# Substitutions in a minibinder against an Ignisphaera JAB domain-containing protein

Target (Ignisphaera JAB domain-containing protein, possibly one domain of it): MILVVNPEIIEDVEKVVINHDKLWKIVPSDVEEVVVLALAKKSGRKLEVLKFISCKNLSSDPSMFIADPSCVIHVLTLCKTMNCVPMIIHSHRVSCMPSEMDRESMKLWNTVWLIISTSRRVVCAWLIEQDAIRRIEIEYTDSQ

Starting minibinder, 79 residues: MTVYEAMREFLNAVGKLKEKKEEFRALVDRIEAMGESDEVELLELDLLSKLWDLAKEDGTPEAIAAYLRIFSGFPRERQ

The site includes the target's N-terminal residues, a helix bearing Pro69, Val72, Ile73 and Leu76, the loop from Pro62 to Ile66, and a hydrophobic patch formed by Val35, Phe65, Ile88, Trp109 and Trp113. In the starting design, binder helices 3 and 4 lie against the target helix, while the binder's C-terminal loop runs along the target loop and over the patch.

All structures and effects are computed, so each verdict rests on a prediction and not on an experiment. Every mutant carries one binder substitution and is compared with the parent sequence, meaning the best design up to that point.

## Binder helices 3 and 4

Arg69Met, in helix 4, is predicted to impair binding. The arginine only grazes target Ile2, yet the mutant cannot be placed on the target with confidence. So marginal a contact does not explain the result, although exchanging a charge for a hydrophobic group could affect the binder itself.

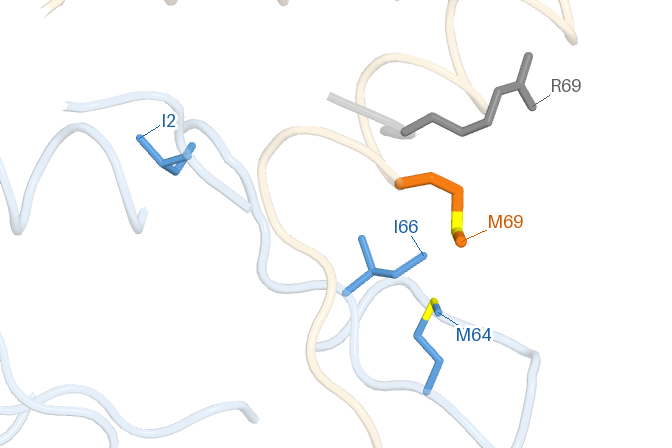
Arg69Met near target Ile2, Met64 and Ile66, with the old side chain in gray, the new one in orange and target residues in blue. Each close-up shows one of several predicted models, with close polar atoms joined by dashes; a bond that most other predictions lack is treated as absent in the text.

With Leu68Glu, also in helix 4, predicted binding is reduced. The leucine rests against target Ile66 and Pro69, and no reliable binding mode emerges for the mutant. A carboxylate is probably a poor fit here because these nonpolar neighbors cannot replace the water it would have to shed.

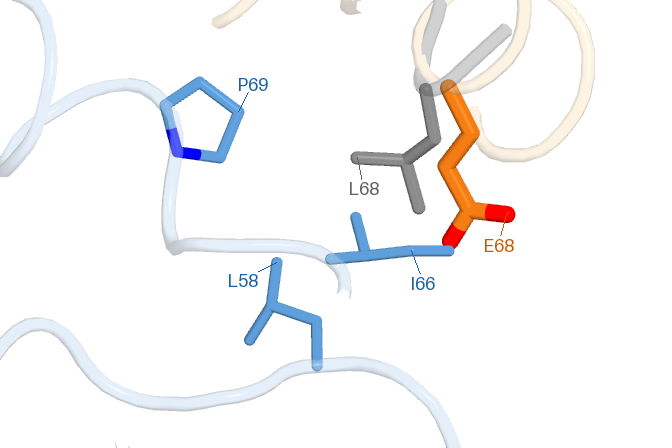
Leu68Glu, overlaid on the parent pose, with target Leu58, Ile66 and Pro69.

Leu42Val, in helix 3, is predicted to be deleterious. Leu42 contacts target Val5 and Pro7 in the parent, whereas the placement of the mutant is uncertain. Valine is still hydrophobic, but it is shorter and its β-branching is less favorable in a helix; either property may weaken this contact.

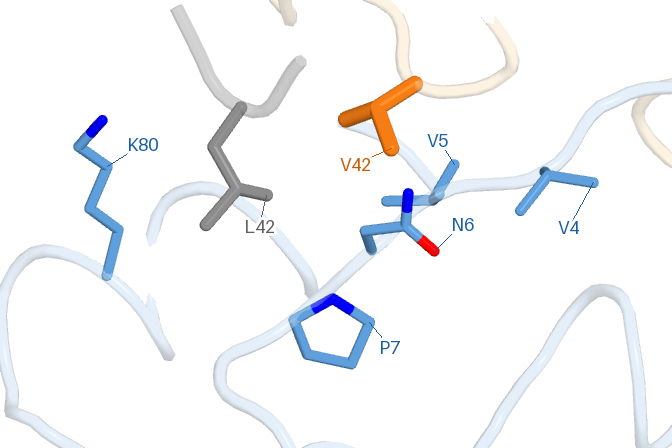
Leu42Val, overlaid on the parent pose, with target Val4, Val5, Pro7 and Lys80.

Tyr67Phe, in helix 4, is predicted to improve binding. Both rings lie against target Pro69, so the contacts alone do not account for the gain. The tyrosine hydroxyl makes no hydrogen bond to the target, and removing it may better suit a nonpolar setting. The substitution is carried into the parent sequence.

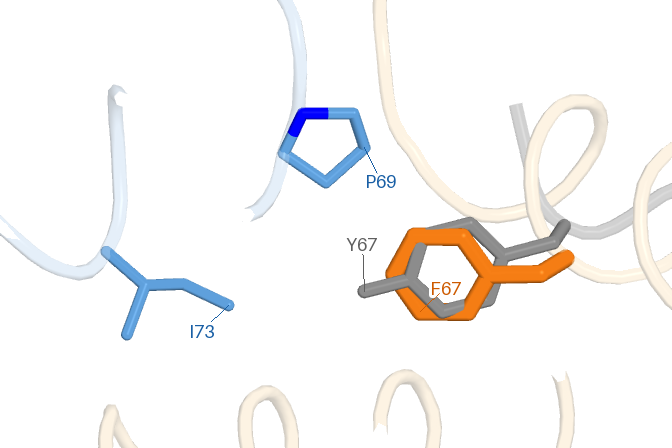
Tyr67Phe beside target Pro69 and Ile73.

## The C-terminal loop and helix 1

For Arg76Lys, in the C-terminal loop, predicted binding is essentially unchanged. Lysine preserves the main-chain hydrogen bond to target Ser63 and the packing along Ser63, Met64 and Phe65. It gives up target Pro62, and binder Val3 loses contact with target Ile2. The guanidinium group thus appears dispensable, but with no gain the parent keeps arginine.

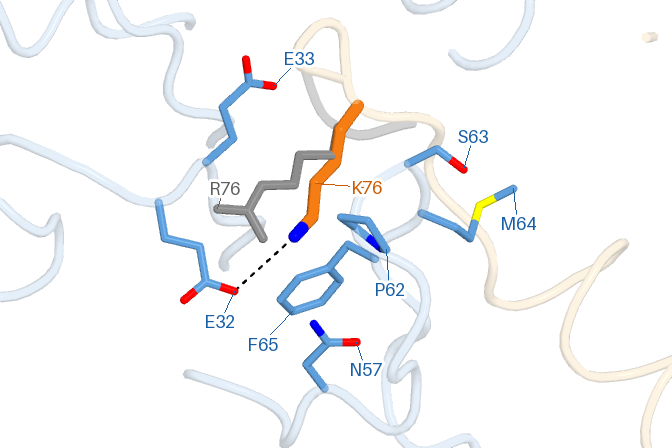
Arg76Lys with target Glu32, Pro62, Ser63, Met64 and Phe65.

Glu77Leu, at the next loop position, is predicted to be neutral. The glutamate contacts target His92 and hydrogen-bonds to Ser99, but lies near the like charge of Asp102. In a shifted pose, leucine instead meets target Val35, His90 and Trp113. Meanwhile, binder Phe74 loses its main-chain hydrogen bond to target Phe65, and binder Leu68 leaves target Pro69. Gains and losses plausibly cancel.

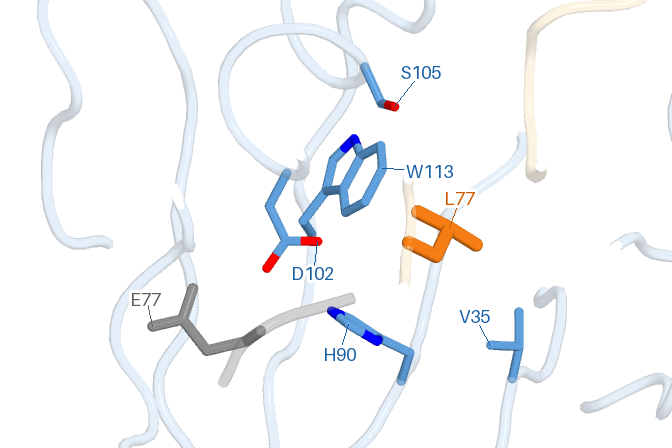
Glu77Leu, with the parent overlaid on the new pose, near target Val35, His90, Asp102 and Trp113.

Glu9Gln, in helix 1, leaves predicted binding about the same. Neither side chain makes a lasting contact with the target, which suggests that the charge at this position matters little to recognition.

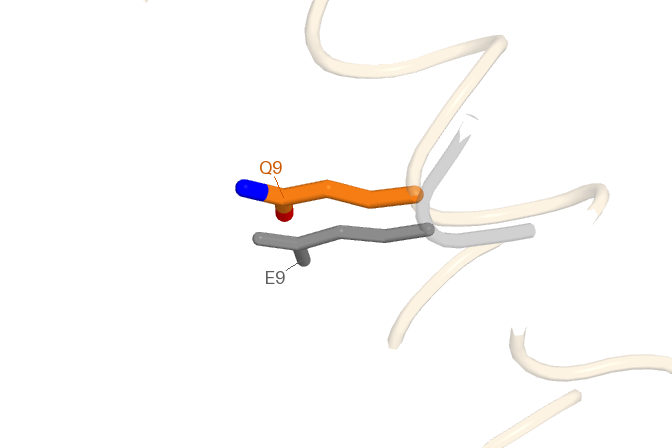
Glu9Gln, with no target residue close enough to be shown.

At the C-terminus, Gln79Ala has no clear effect on predicted binding. Glutamine only brushes target Arg93, while alanine packs against it. Elsewhere, binder Leu48 gains contact with target Val5, binder Ile70 forms a main-chain hydrogen bond with target Leu3, and binder Val3 trades target Ile2 for Leu3. These adjustments bring no net advantage, and the parent is retained.

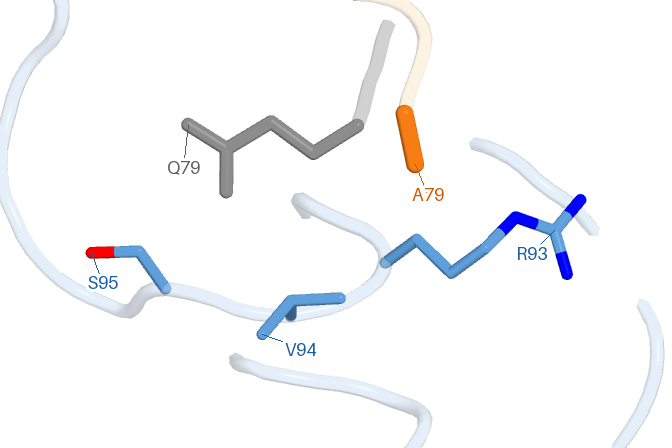
Gln79Ala beside target Arg93, Val94 and Ser95.

The loop substitution Pro75Thr is predicted to be neutral. Proline contacts target Met101, whereas threonine meets Met64 in an altered pose. The main-chain hydrogen bond to target Phe65 passes from binder Phe74 to Arg76, and binder Glu77 takes up the Met101 contact. The loop seems able to compensate by sliding along the target.

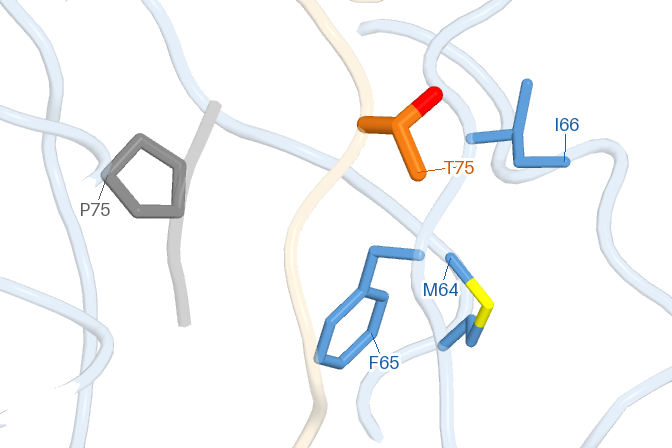
Pro75Thr, with the parent overlaid on the new pose, near target Met64, Phe65 and Ile66.

## Helix 3 and the target helix

Ser49Met, in helix 3, is predicted to be beneficial. Serine touches target Ile73; methionine keeps that contact and extends to Ser70. The pose also shifts, so that binder Glu39 forms a salt bridge with target Lys80, the backbone of binder Val40 hydrogen-bonds to the same lysine, and binder Leu42 meets target Thr77. A longer, flexible nonpolar side chain probably covers Ile73 better and helps seat one helix along the other. Met49 joins Phe67 in the parent sequence.

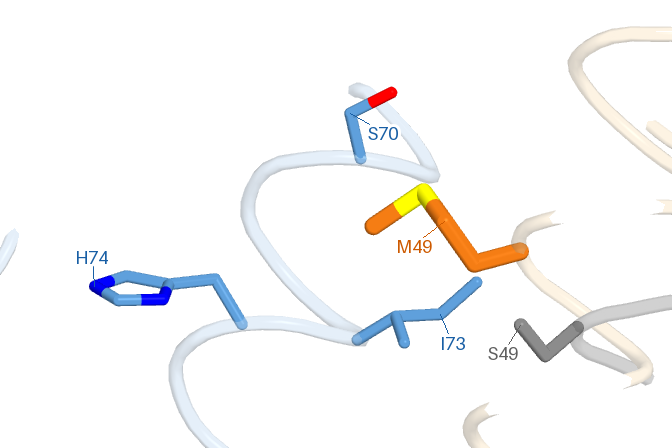
Ser49Met with target Ser70, Ile73 and His74.

Glu39Asp, near the start of helix 3, is predicted to impair binding strongly. Glutamate packs against target Lys80 and pairs with its charge, but aspartate has no persistent partner. The binder moves, losing the hydrogen bond from Val40 to target Lys80 and the contact of Leu42 with target Thr77. Charge alone is evidently insufficient, perhaps because aspartate is one methylene too short.

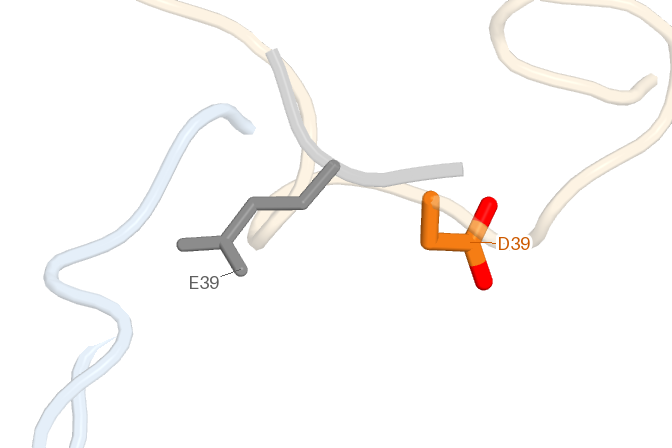
Glu39Asp, with the parent overlaid on the new pose and no target residue in range.

With Leu51Met, further along helix 3, predicted binding is reduced. Neither residue steadily touches the target. The pose nevertheless changes, and although binder Phe74 gains target Trp113, the bonds from binder Glu39 and Val40 to target Lys80 disappear. The effect is presumably indirect, possibly arising from packing within the binder.

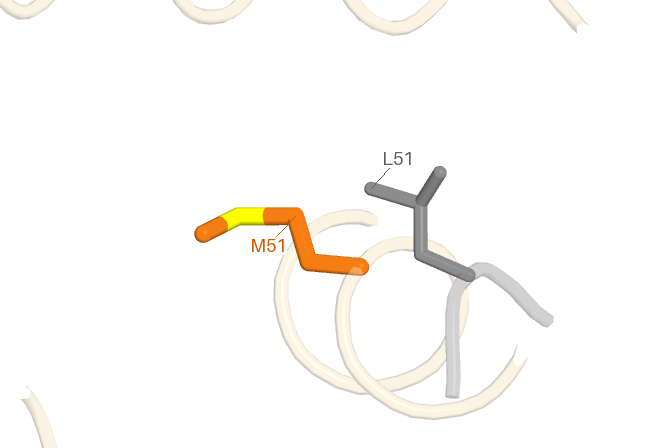
Leu51Met, with no target residue near enough to be drawn.

Glu41Asp, in the first turns of helix 3, is predicted to be highly deleterious. The glutamate makes only slight contact with target Lys80, and aspartate makes no steady contact at all. In the shifted pose, binder Glu39 loses its salt bridge and binder Leu42 leaves target Thr81. The penalty is larger than the direct contact would suggest; aspartate's lower helix propensity may unsettle this segment.

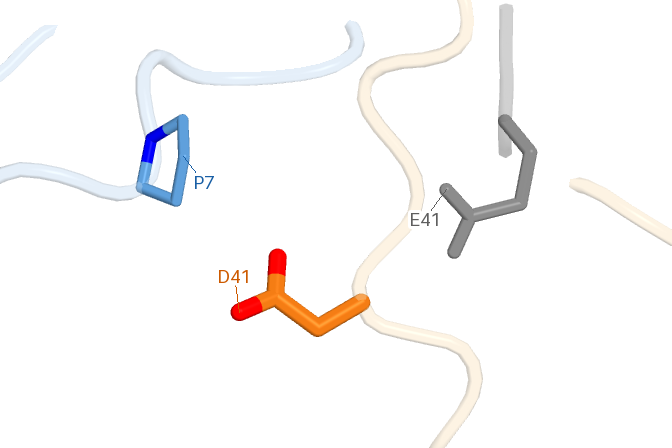
Glu41Asp, with the parent overlaid on the new pose, near target Pro7.

## The aromatic residues of the loop

Phe74Met is predicted to impair binding. The phenylalanine sits among target Val35, Phe65, Ala67, Ile88 and Trp109, with its main chain hydrogen-bonded to Phe65. Methionine keeps none of these interactions and touches only target Met101. The patch appears to favor a broad, rigid ring over a flexible chain, even a hydrophobic one.

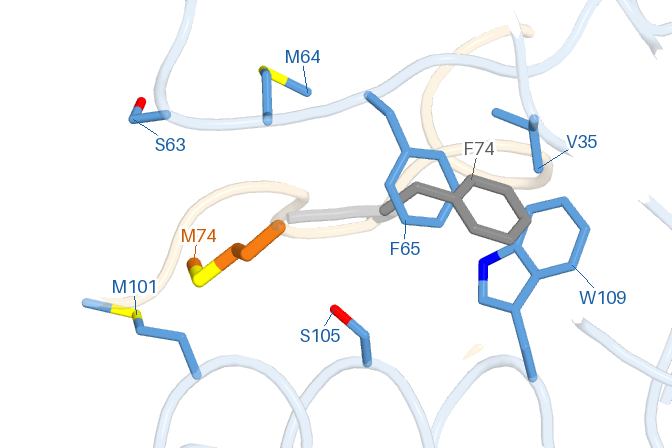
Phe74Met with target Val35, Phe65, Met101 and Trp109.

For Phe71Ile, just after helix 4, predicted binding is greatly reduced. The ring spans target Ile2, Pro69, Val72 and Ile73, and its main chain hydrogen-bonds to target Ala67. The isoleucine mutant has no dependable predicted pose. A smaller, β-branched side chain probably cannot bridge the target's N-terminus and helix in the same way.

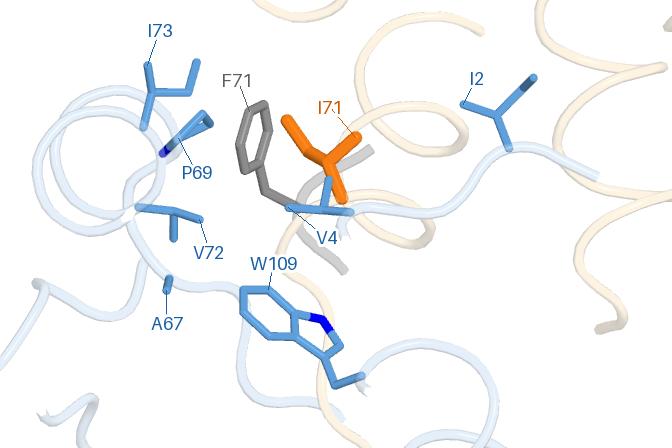
Phe71Ile with target Ile2, Ala67, Pro69, Val72 and Ile73.

## Around the helical bundle

Tyr4Phe, in helix 1, is predicted to impair binding severely. Tyrosine contacts target Met1, whereas phenylalanine has no stable contact. The pose shifts, binder Glu39 and Val40 lose their bonds to target Lys80, and Val40 also leaves target Ile2. The contacts do not show why the hydroxyl matters, but the benefit of the same exchange at position 67 clearly does not generalize.

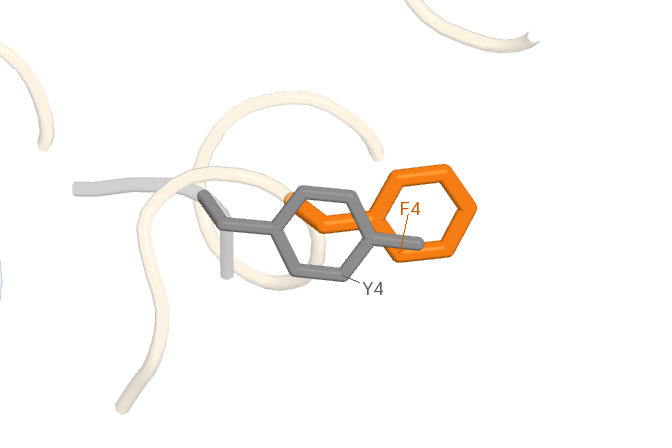
Tyr4Phe, with the parent overlaid on the new pose and no target residue nearby.

Glu39Phe, in helix 3, produces a large fall in predicted binding. The ring finds no lasting partner, and the salt bridge to target Lys80 is lost together with the Val40 hydrogen bond. New contacts from binder Leu48 and Phe71 to target Val5 do not make up for this. Taken with Glu39Asp, the result suggests that this parent relies on both the charge and the reach of Glu39.

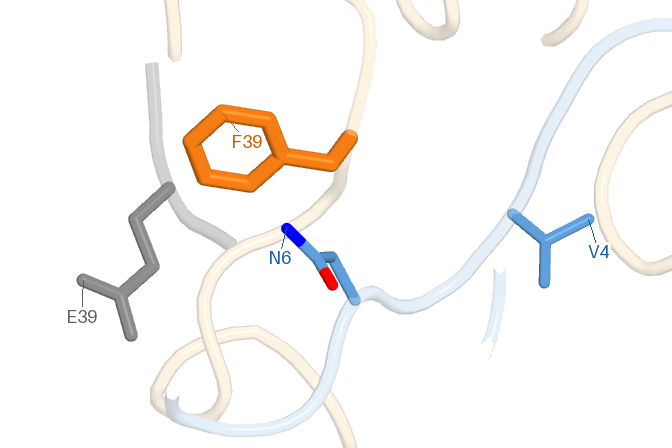
Glu39Phe, with the parent overlaid on the new pose, near target Val4 and Asn6.

With Leu27Glu, in helix 2, predicted binding is improved. Neither side chain has a steady target contact, but the pose changes. Binder Glu39 and Val40 release target Lys80, while binder Asp38 forms a salt bridge with it and Glu41 packs against it. How the substitution causes this is unclear, but the lysine can apparently be served by a different acidic residue. Glu27 is added to the parent sequence.

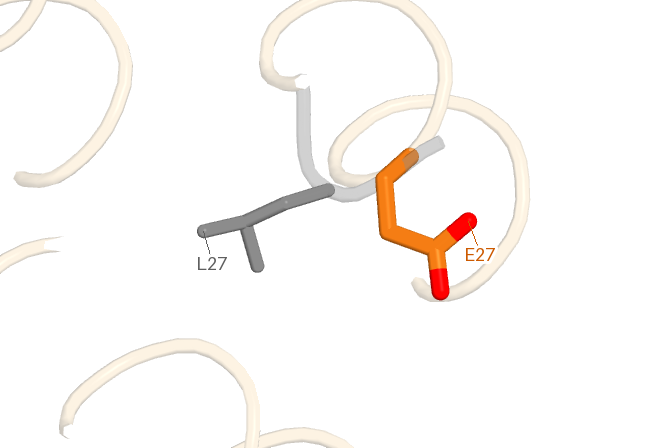
Leu27Glu, with the parent overlaid on the new pose and no target residue close enough to be shown.

## The loop over the hydrophobic patch

Arg76Met is predicted to be neutral. Arginine runs along target Pro62 to Phe65, hydrogen-bonding to the backbone of Ser63 and Met64. Methionine instead enters the patch of target Val35, Phe65, Ile88, His90 and Trp113. It takes over the main-chain hydrogen bond to Phe65 from binder Phe74, which also loses target Val35. One hydrophobic residue seems partly to replace another, and as with lysine there is no net gain, so Arg76 stays.

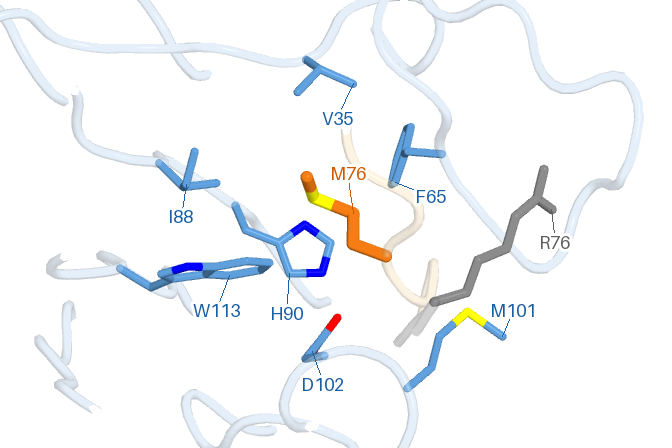
Arg76Met, with the parent overlaid on the new pose, near target Val35, Phe65, Ile88, His90 and Trp113.

## The resulting interface

The best design combines Leu27Glu+Ser49Met+Tyr67Phe. Its interface is modelled with confidence, and its predicted binding is far better than that of the starting design.

Final sequence: MTVYEAMREFLNAVGKLKEKKEEFRAEVDRIEAMGESDEVELLELDLLMKLWDLAKEDGTPEAIAAFLRIFSGFPRERQ

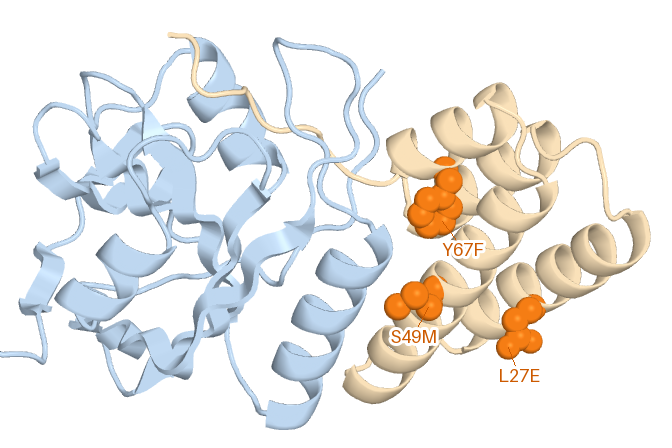
The final complex, with the target in pale blue, the binder in pale orange and the side chains that differ from the start as orange spheres.

The predictions favor continuous nonpolar cover along the target helix. Binder Phe67 and Leu68 lie on target Pro69, Met49 reaches target Ser70 and Ile73, and Leu42 meets target Lys80 and Thr81. Binder Leu45, Leu48 and Trp52 extend this surface, with Trp52 hydrogen-bonded to target Ser70, although none of them was substituted. A charge at binder position 68 and a shorter, β-branched residue at 42 are disfavored.

Aromatic rings are preferred at binder positions 71 and 74, where the aliphatic replacements tried are predicted to be deleterious. Phe71 covers target Val5, Pro69, Val72 and Ile73, while Phe74 occupies the patch around target Phe65 and Trp109. Beyond them, binder positions 75, 76, 77 and 79 tolerate the changes tried, and new hydrophobic contacts there tend to displace existing ones.

The models also favor acidic side chains within reach of target Lys80, supplied in the final design by salt bridges from binder Asp38 and Glu41. In the preceding parent, shortening Glu39 or Glu41, or making position 39 aromatic, carries a large predicted cost. Finally, positions with little or no target contact should not be assumed free to vary: the predictions favor keeping binder Tyr4, Leu51 and Arg69, and placing glutamate at position 27.